User: The target is a DUF2442 domain-containing protein from Fibrobacter, possibly just one domain of it.

Target: MYREDIEKIEPVNEGLRLSAKDGRTATLFFAMFDRLKQASPEQRLDFRMSFGGLRWDSLDEDISYDSIFEPENFPLRLSIALRPINMSEVARRLGIQQSLMAAYMNGSKHPSPERQKMICDEIHKIGRELLEV

Starting minibinder, 66 residues: SPSDGPPTLIQRTVLRVLLEVTDTHLRRGRYRRAQTVMRAADEFVLEYGPGTARLFEELWREIRGR

Backbone model:
Amino acid sequence: MYREDIEKIEPVNEGLRLSAKDGRTATLFFAMFDRLKQASPEQRLDFRMSFGGLRWDSLDEDISYDSIFEPENFPLRLSIALRPINMSEVARRLGIQQSLMAAYMNGSKHPSPERQKMICDEIHKIGRELLEV
Amino acid sequence: SPSDGPPTLIQRTVLRVLLEVTDTHLRRGRYRRAQTVMRAADEFVLEYGPGTARLFEELWREIRGR
Repeated sequence: MYREDIEKIEPVNEGLRLSAKDGRTATLFFAMFDRLKQASPEQRLDFRMSFGGLRWDSLDEDISYDSIFEPENFPLRLSIALRPINMSEVARRLGIQQSLMAAYMNGSKHPSPERQKMICDEIHKIGRELLEV
Repeated sequence: SPSDGPPTLIQRTVLRVLLEVTDTHLRRGRYRRAQTVMRAADEFVLEYGPGTARLFEELWREIRGR
């Protein structure tokens, strides 16, 4: 990924939110980098776009676009099939047909209050699992 | 591919859970895990379109403002 692939960069309280021309977004968290974590708010925003990444001259810090958009290892202990939240897996766990879950997700059908609670409870359960790993 | 209507309650629940887990990892100093979970929220928005992008921003602002 290069400078020309970046559409915009928006400051947020926890870091920088980058938007790529292909529709991807990613957030650089300042706290992940010691120099940025310890920097003042003014220093954190004093960056420039280089060809392959962001440069903070005053902090001597370089962070590549690739490292921002393509994070390394996912630390979950669960199977690869359990990506952070996978609605196909939620449907499988609850015995809901994949086509019906897809219809719920795109809004073409609405679950009953009971089924909606069951789906949302399973999503919250997955959330608790993500905290333990 | 994105849905035409407003975000569903299920979509809202997915994004809220992902962003609350992200926030919890940030508060615990688990920055790589926070980045990984937030990436999943970013991918969800890409899949389900601009209505979910606005919802992401609103939820994240709410969660971080607590």

How does the binder sit?

Advisor: Its first helix lays Ile10, Val14, Val17 and Val21 along a largely hydrophobic target surface including Ile85, Met105, Ile123 and Leu131. Its second helix reaches target Phe29 and Arg17, and its third meets target Arg17 and Glu14. All structures and binding outcomes here are computed, not measured.

User: For the first trial, true or false: L9M+A40I is predicted to favor binding.

Advisor: False; binding is about unchanged, so the starting design stays. Met9 keeps the leucine's contact with target Gln116, while Ile40 moves from target Pro84 to Ile85. Binder Val14 and Val17 lose Ile85, so contacts seem merely traded.

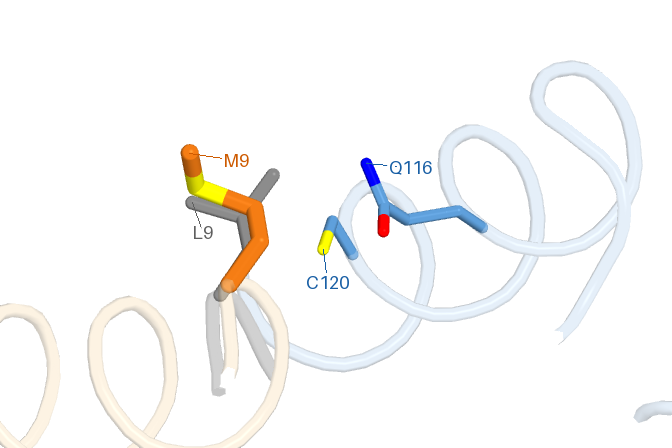
L9M near target Gln116 and Cys120, with the old side chain gray, the new one orange and target residues blue. Each close-up shows one of several predicted models, with close polar atoms joined by dashes; the text goes by what most predictions agree on, which may be fewer bonds.

User: Characterise the effect of R30E+E43R.

Advisor: Favorable: predicted binding improves, making this the best design so far. Loop position 30 gives up its hydrogen bond to the target's Leu131 backbone, but binder Arg28 takes it over. Arg43 reaches target Leu82, where glutamate had no stable contact, and binder Arg64 gains a salt bridge with target Glu14. Neither substitution can be credited alone.

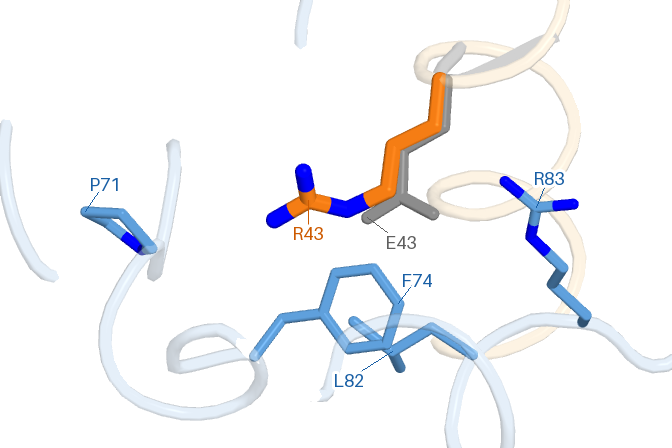
E43R near target Leu82 and Arg83.

User: What consequence does H25Y+T36A have?

Advisor: Modelled binding strengthens, and both substitutions are kept. His25 only grazed the target here; the longer Tyr25 hydrogen-bonds to the target's Leu130 backbone and lies against Leu131. Ala36 meets target Phe74, which threonine did not hold. Both plausibly improve the fit.

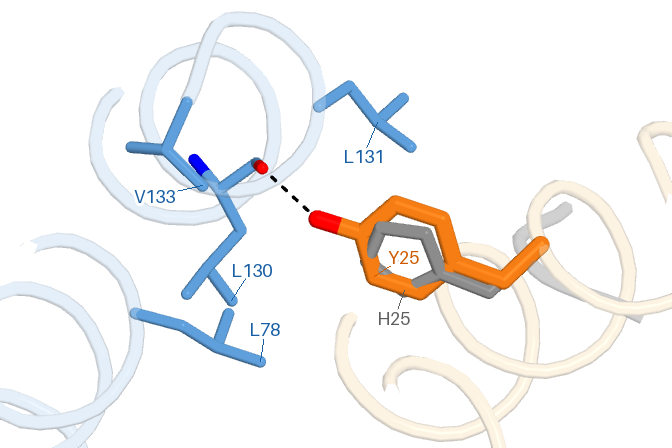
H25Y near target Leu130 and Leu131.

User: True or false: against the best design so far, R28D+Y31D should favor binding.

Advisor: False; predicted binding weakens, and the pair is dropped. Aspartate cannot replace Arg28 as a hydrogen-bond donor to the target's Leu131 backbone. Asp31 keeps target Ala31 but loses Met32, which the tyrosine covered.

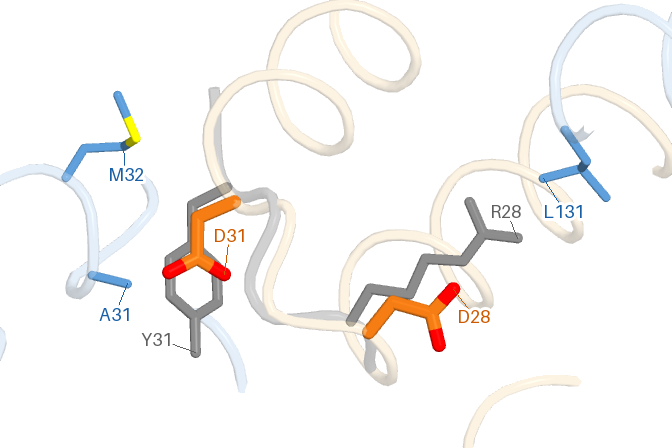
R28D+Y31D near target Ala31, Met32 and Leu131.

User: How would you characterise R33D+Y48L?

Advisor: Unfavorable: computed binding suffers, so neither is kept. Asp33 gains a salt bridge with target Arg77 but forfeits arginine's hydrogen bond to the target's Val133 backbone. Leu48 only skims target Met105, where tyrosine rested, and binder Ile10 loses Met105 too. The new charge pair apparently cannot compensate.

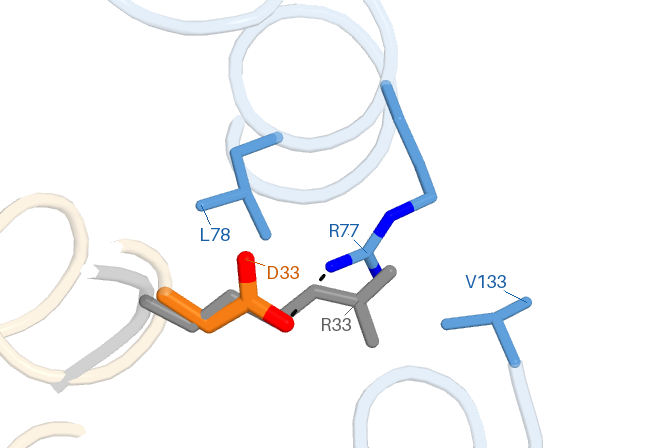
R33D near target Arg77, Leu78 and Val133.

User: What follows from Q11K+F44D?

Advisor: Predicted binding becomes stronger, giving a new best design so far. Lys11 preserves glutamine's hydrogen bond to the target's Met105 backbone and adds nonpolar contact with that residue. Position 44 leaves Met105, its aspartate just brushing target Arg83. That negative charge might ease repulsion between Arg83 and binder Arg43, now close together.

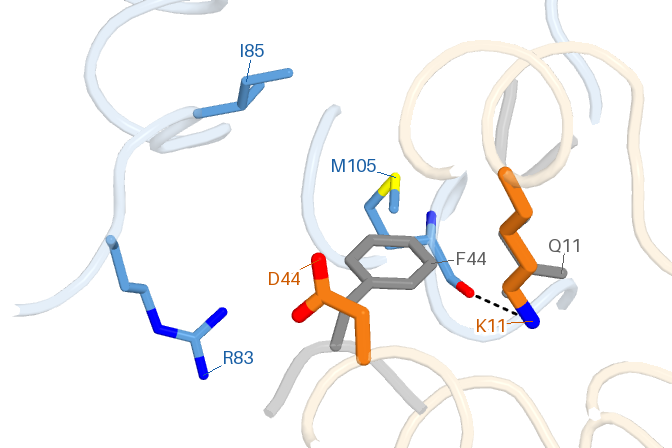
Q11K+F44D near target Arg83, Ile85 and Met105.

User: True or false: L9E+A41I is expected to favor binding.

Advisor: False; the prediction is weaker binding, and the pair is discarded. Glu9 retains target Gln116 but loses Cys120, perhaps because a charge suits that spot less than leucine. Position 41 holds no target residue before or after. The binder shifts, and its Tyr48 loses target Met105.

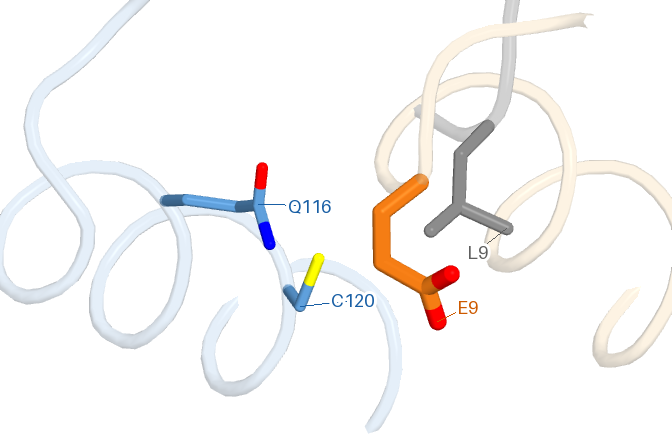
L9E near target Gln116 and Cys120.

User: Characterise the effect of I10L+L46I.

Advisor: Neutral: modelled binding is about level, so neither is adopted. Leu10 adds target Tyr104 to the existing Met105 and Ile119 contacts, while Ile46 lets go of target Gly23. The binder repositions, with gains and losses that seem to cancel.

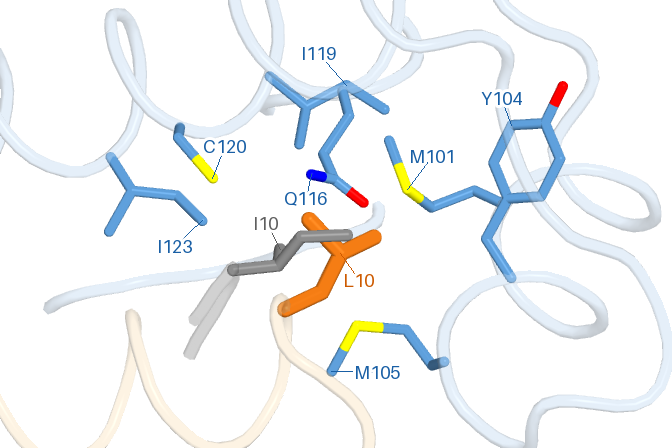
I10L near target Tyr104, Met105 and Ile119.

User: What does D42E+F56I do to binding?

Advisor: It is predicted to weaken, so the best design so far stands. The longer Glu42 hydrogen-bonds to target Thr27 but abandons aspartate's salt bridge with target Arg17. Ile56 hardly reaches Arg17, which the phenylalanine lay against. Loosening both holds on this arginine probably explains the loss.

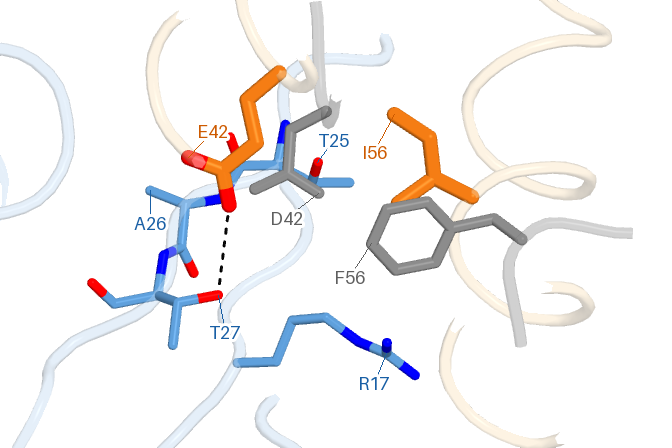
D42E+F56I near target Arg17, Thr25 and Thr27.

User: True or false: R28L+R33F should favor binding.

Advisor: False; predicted binding is much weaker, and both are rejected. Arg28 bonded to the target's Leu131 backbone, and Arg33 touched target Ile80, despite the nearby like charge of target Arg77. Neither hydrophobic replacement keeps a lasting contact, suggesting that reach and hydrogen bonding matter here.

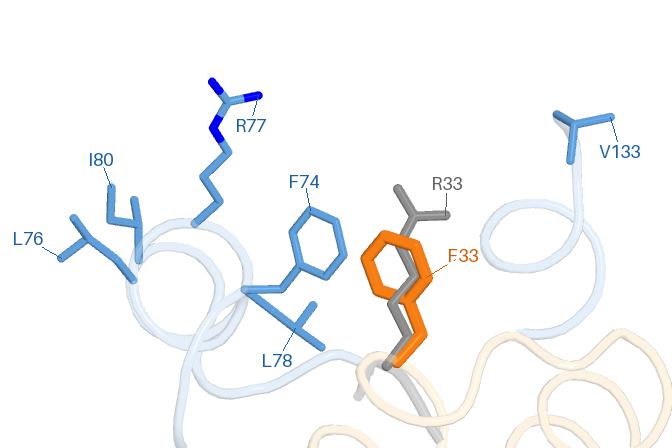
R33F near target Arg77, Ile80 and Val133.

User: How would you describe the effect of A34P+M38A?

Advisor: Strongly unfavorable in the prediction, so neither stays. Ala38 loses methionine's contact with target Phe29. Position 34 swaps a faint touch on Phe29 for one on target Phe74, and proline may distort the second helix. The binder shifts, shedding contacts on its first helix too.

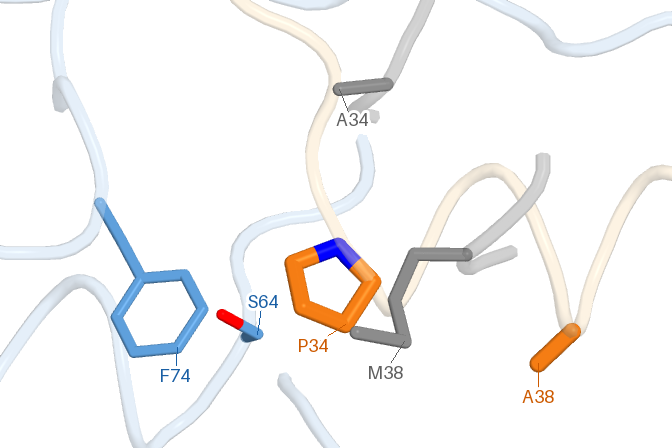
A34P+M38A near target Ser64 and Phe74, with the old binder laid onto the new pose.

User: What consequence does S3R+R64H have?

Advisor: Essentially none for computed binding, and the pair is not retained. Arg3 loses serine's glancing contact with target Asn106, and His64 loses the salt bridge to target Glu14. That bridge may be dispensable, or offset by binder Arg33 and Ala36 gaining target Phe74.

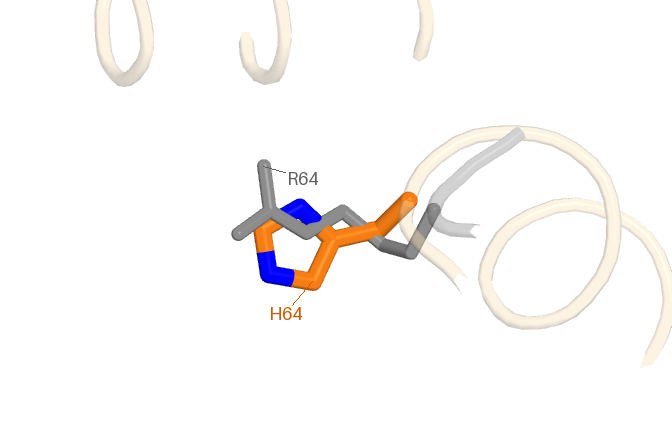
R64H, with the old binder laid onto the new pose and no target residue close enough to draw.

User: True or false: R43G+L46F is predicted to favor binding.

Advisor: False; binding is roughly unaffected, and nothing carries forward. Gly43 loses a hydrogen bond to the target's Leu82 backbone but also removes a like charge beside target Arg83. The larger Phe46 keeps target Gly23 and adds Arg24. These effects may balance.

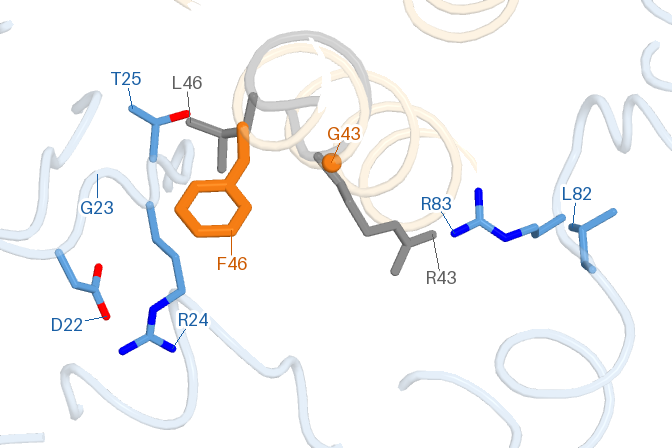
R43G+L46F near target Gly23, Arg24, Leu82 and Arg83.

User: Characterise the effect of I10V+Y25I.

Advisor: Very unfavorable: modelled binding drops sharply, and both are discarded. Val10 still meets target Met105 and Ile119, but Ile25 loses the hydrogen bond to the target's Leu130 backbone and most contact with Leu131. The binder shifts. Losing tyrosine is the likelier cause, though it is not isolated.

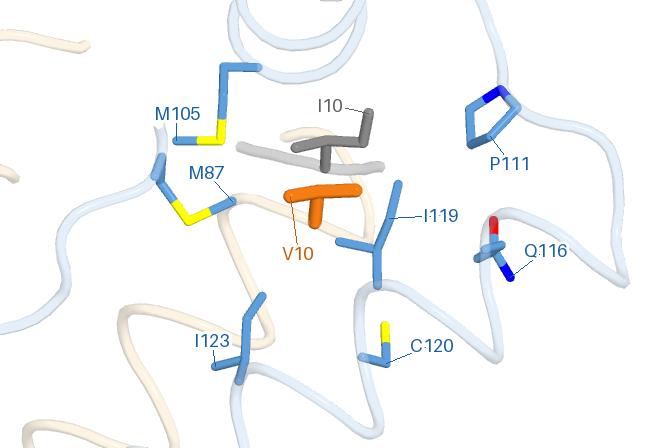
I10V near target Met105 and Ile119.

User: What follows from E47K+F56V?

Advisor: Predicted binding becomes far weaker, so neither is adopted. Lys47 loses glutamate's slight contact with target Arg83, which may repel it, and Val56 loses target Arg17 entirely. The binder moves. Both pairs that shrink Phe56 fare worse, hinting that its ring matters.

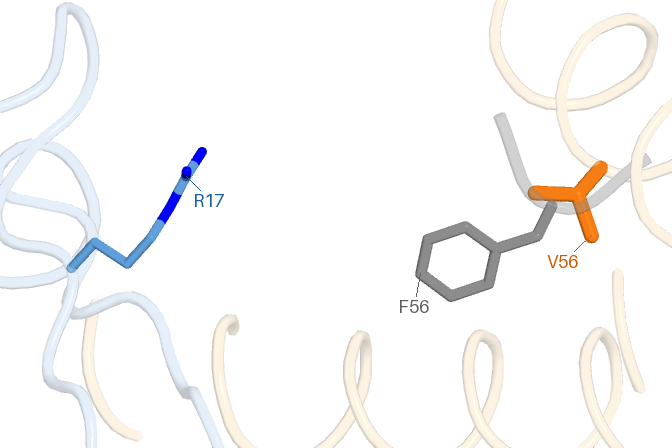
F56V near target Arg17.

User: True or false: I10L+L46A should favor binding.

Advisor: False; computed binding weakens, and the pair is dropped. Leu10 again adds target Tyr104, while Ala46 loses target Gly23. Since I10L was neutral alongside L46I, alanine is implicated. Ile46 also lost Gly23, so side-chain bulk may matter more than that particular contact.

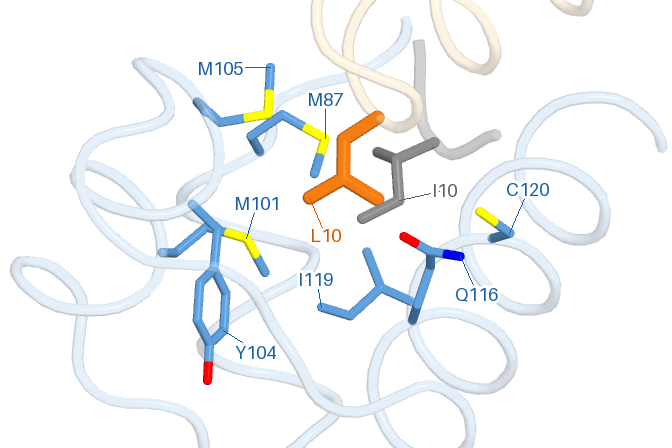
I10L near target Tyr104, Met105 and Ile119.

User: How would you characterise V17Q+Y48W?

Advisor: Unfavorable: predicted binding suffers, so neither is kept. Gln17 retains valine's partners, target Ile85, Ile123 and His124, and adds Gly127. Trp48, like tyrosine, meets target Met105. These contacts do not explain the decline, though a polar amide among isoleucines could be costly.

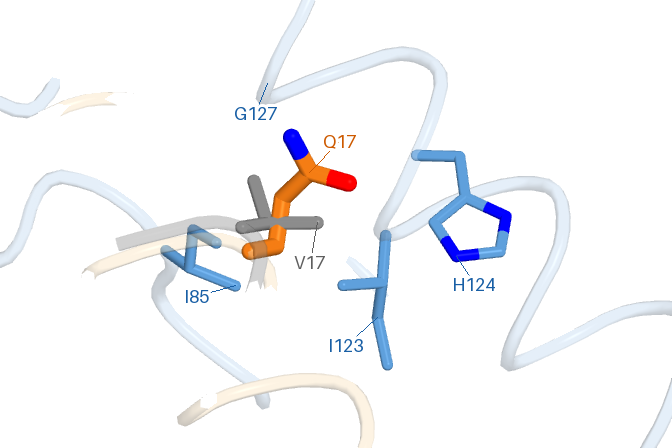
V17Q near target Ile85, Ile123, His124 and Gly127.

User: What consequence does L9M+E57T have?

Advisor: Modelled binding hardly changes, and the best design so far remains. Met9 keeps target Gln116 but loses Cys120, while position 57 has no persistent target contact either way. Glu9 also lost Cys120, so its poorer result may reflect charge or the accompanying A41I.

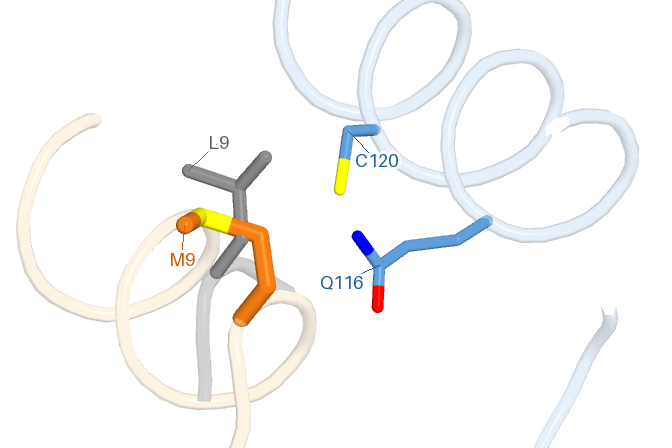
L9M near target Gln116 and Cys120.

User: Which design is best overall?

Advisor: The one carrying Q11K+H25Y+R30E+T36A+E43R+F44D. It is predicted to bind far better than the start, with a confidently modelled interface.

Final sequence: SPSDGPPTLIKRTVLRVLLEVTDTYLRRGEYRRAQAVMRAADRDVLEYGPGTARLFEELWREIRGR

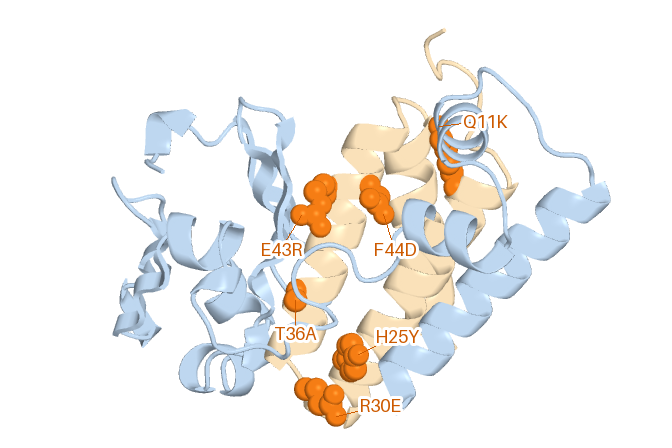
The final complex, with the target pale blue, the binder pale orange and side chains that differ from the start as orange spheres.

User: What does this target want from a binder?

Advisor: Every substitution came paired, so single-position lessons are inferences. On the binder's first helix, the predictions favor hydrophobic side chains at 9, 10, 14, 17 and 21, with Lys11, Tyr25 and Arg28 hydrogen-bonding to the target backbone at Met105, Leu130 and Leu131, respectively.

Elsewhere on the binder, they favor Arg33, small Ala36, Asp44 near target Arg83, a bulky hydrophobic residue at 46, Met38 against target Phe29, Tyr48 against target Met105, and Asp42 with Phe56 holding target Arg17.

They disfavor pairs that replace binder Arg28 or Arg33, shrink Tyr25, Met38 or Phe56, put proline in the second helix, or bring charged or polar groups to positions 9 or 17.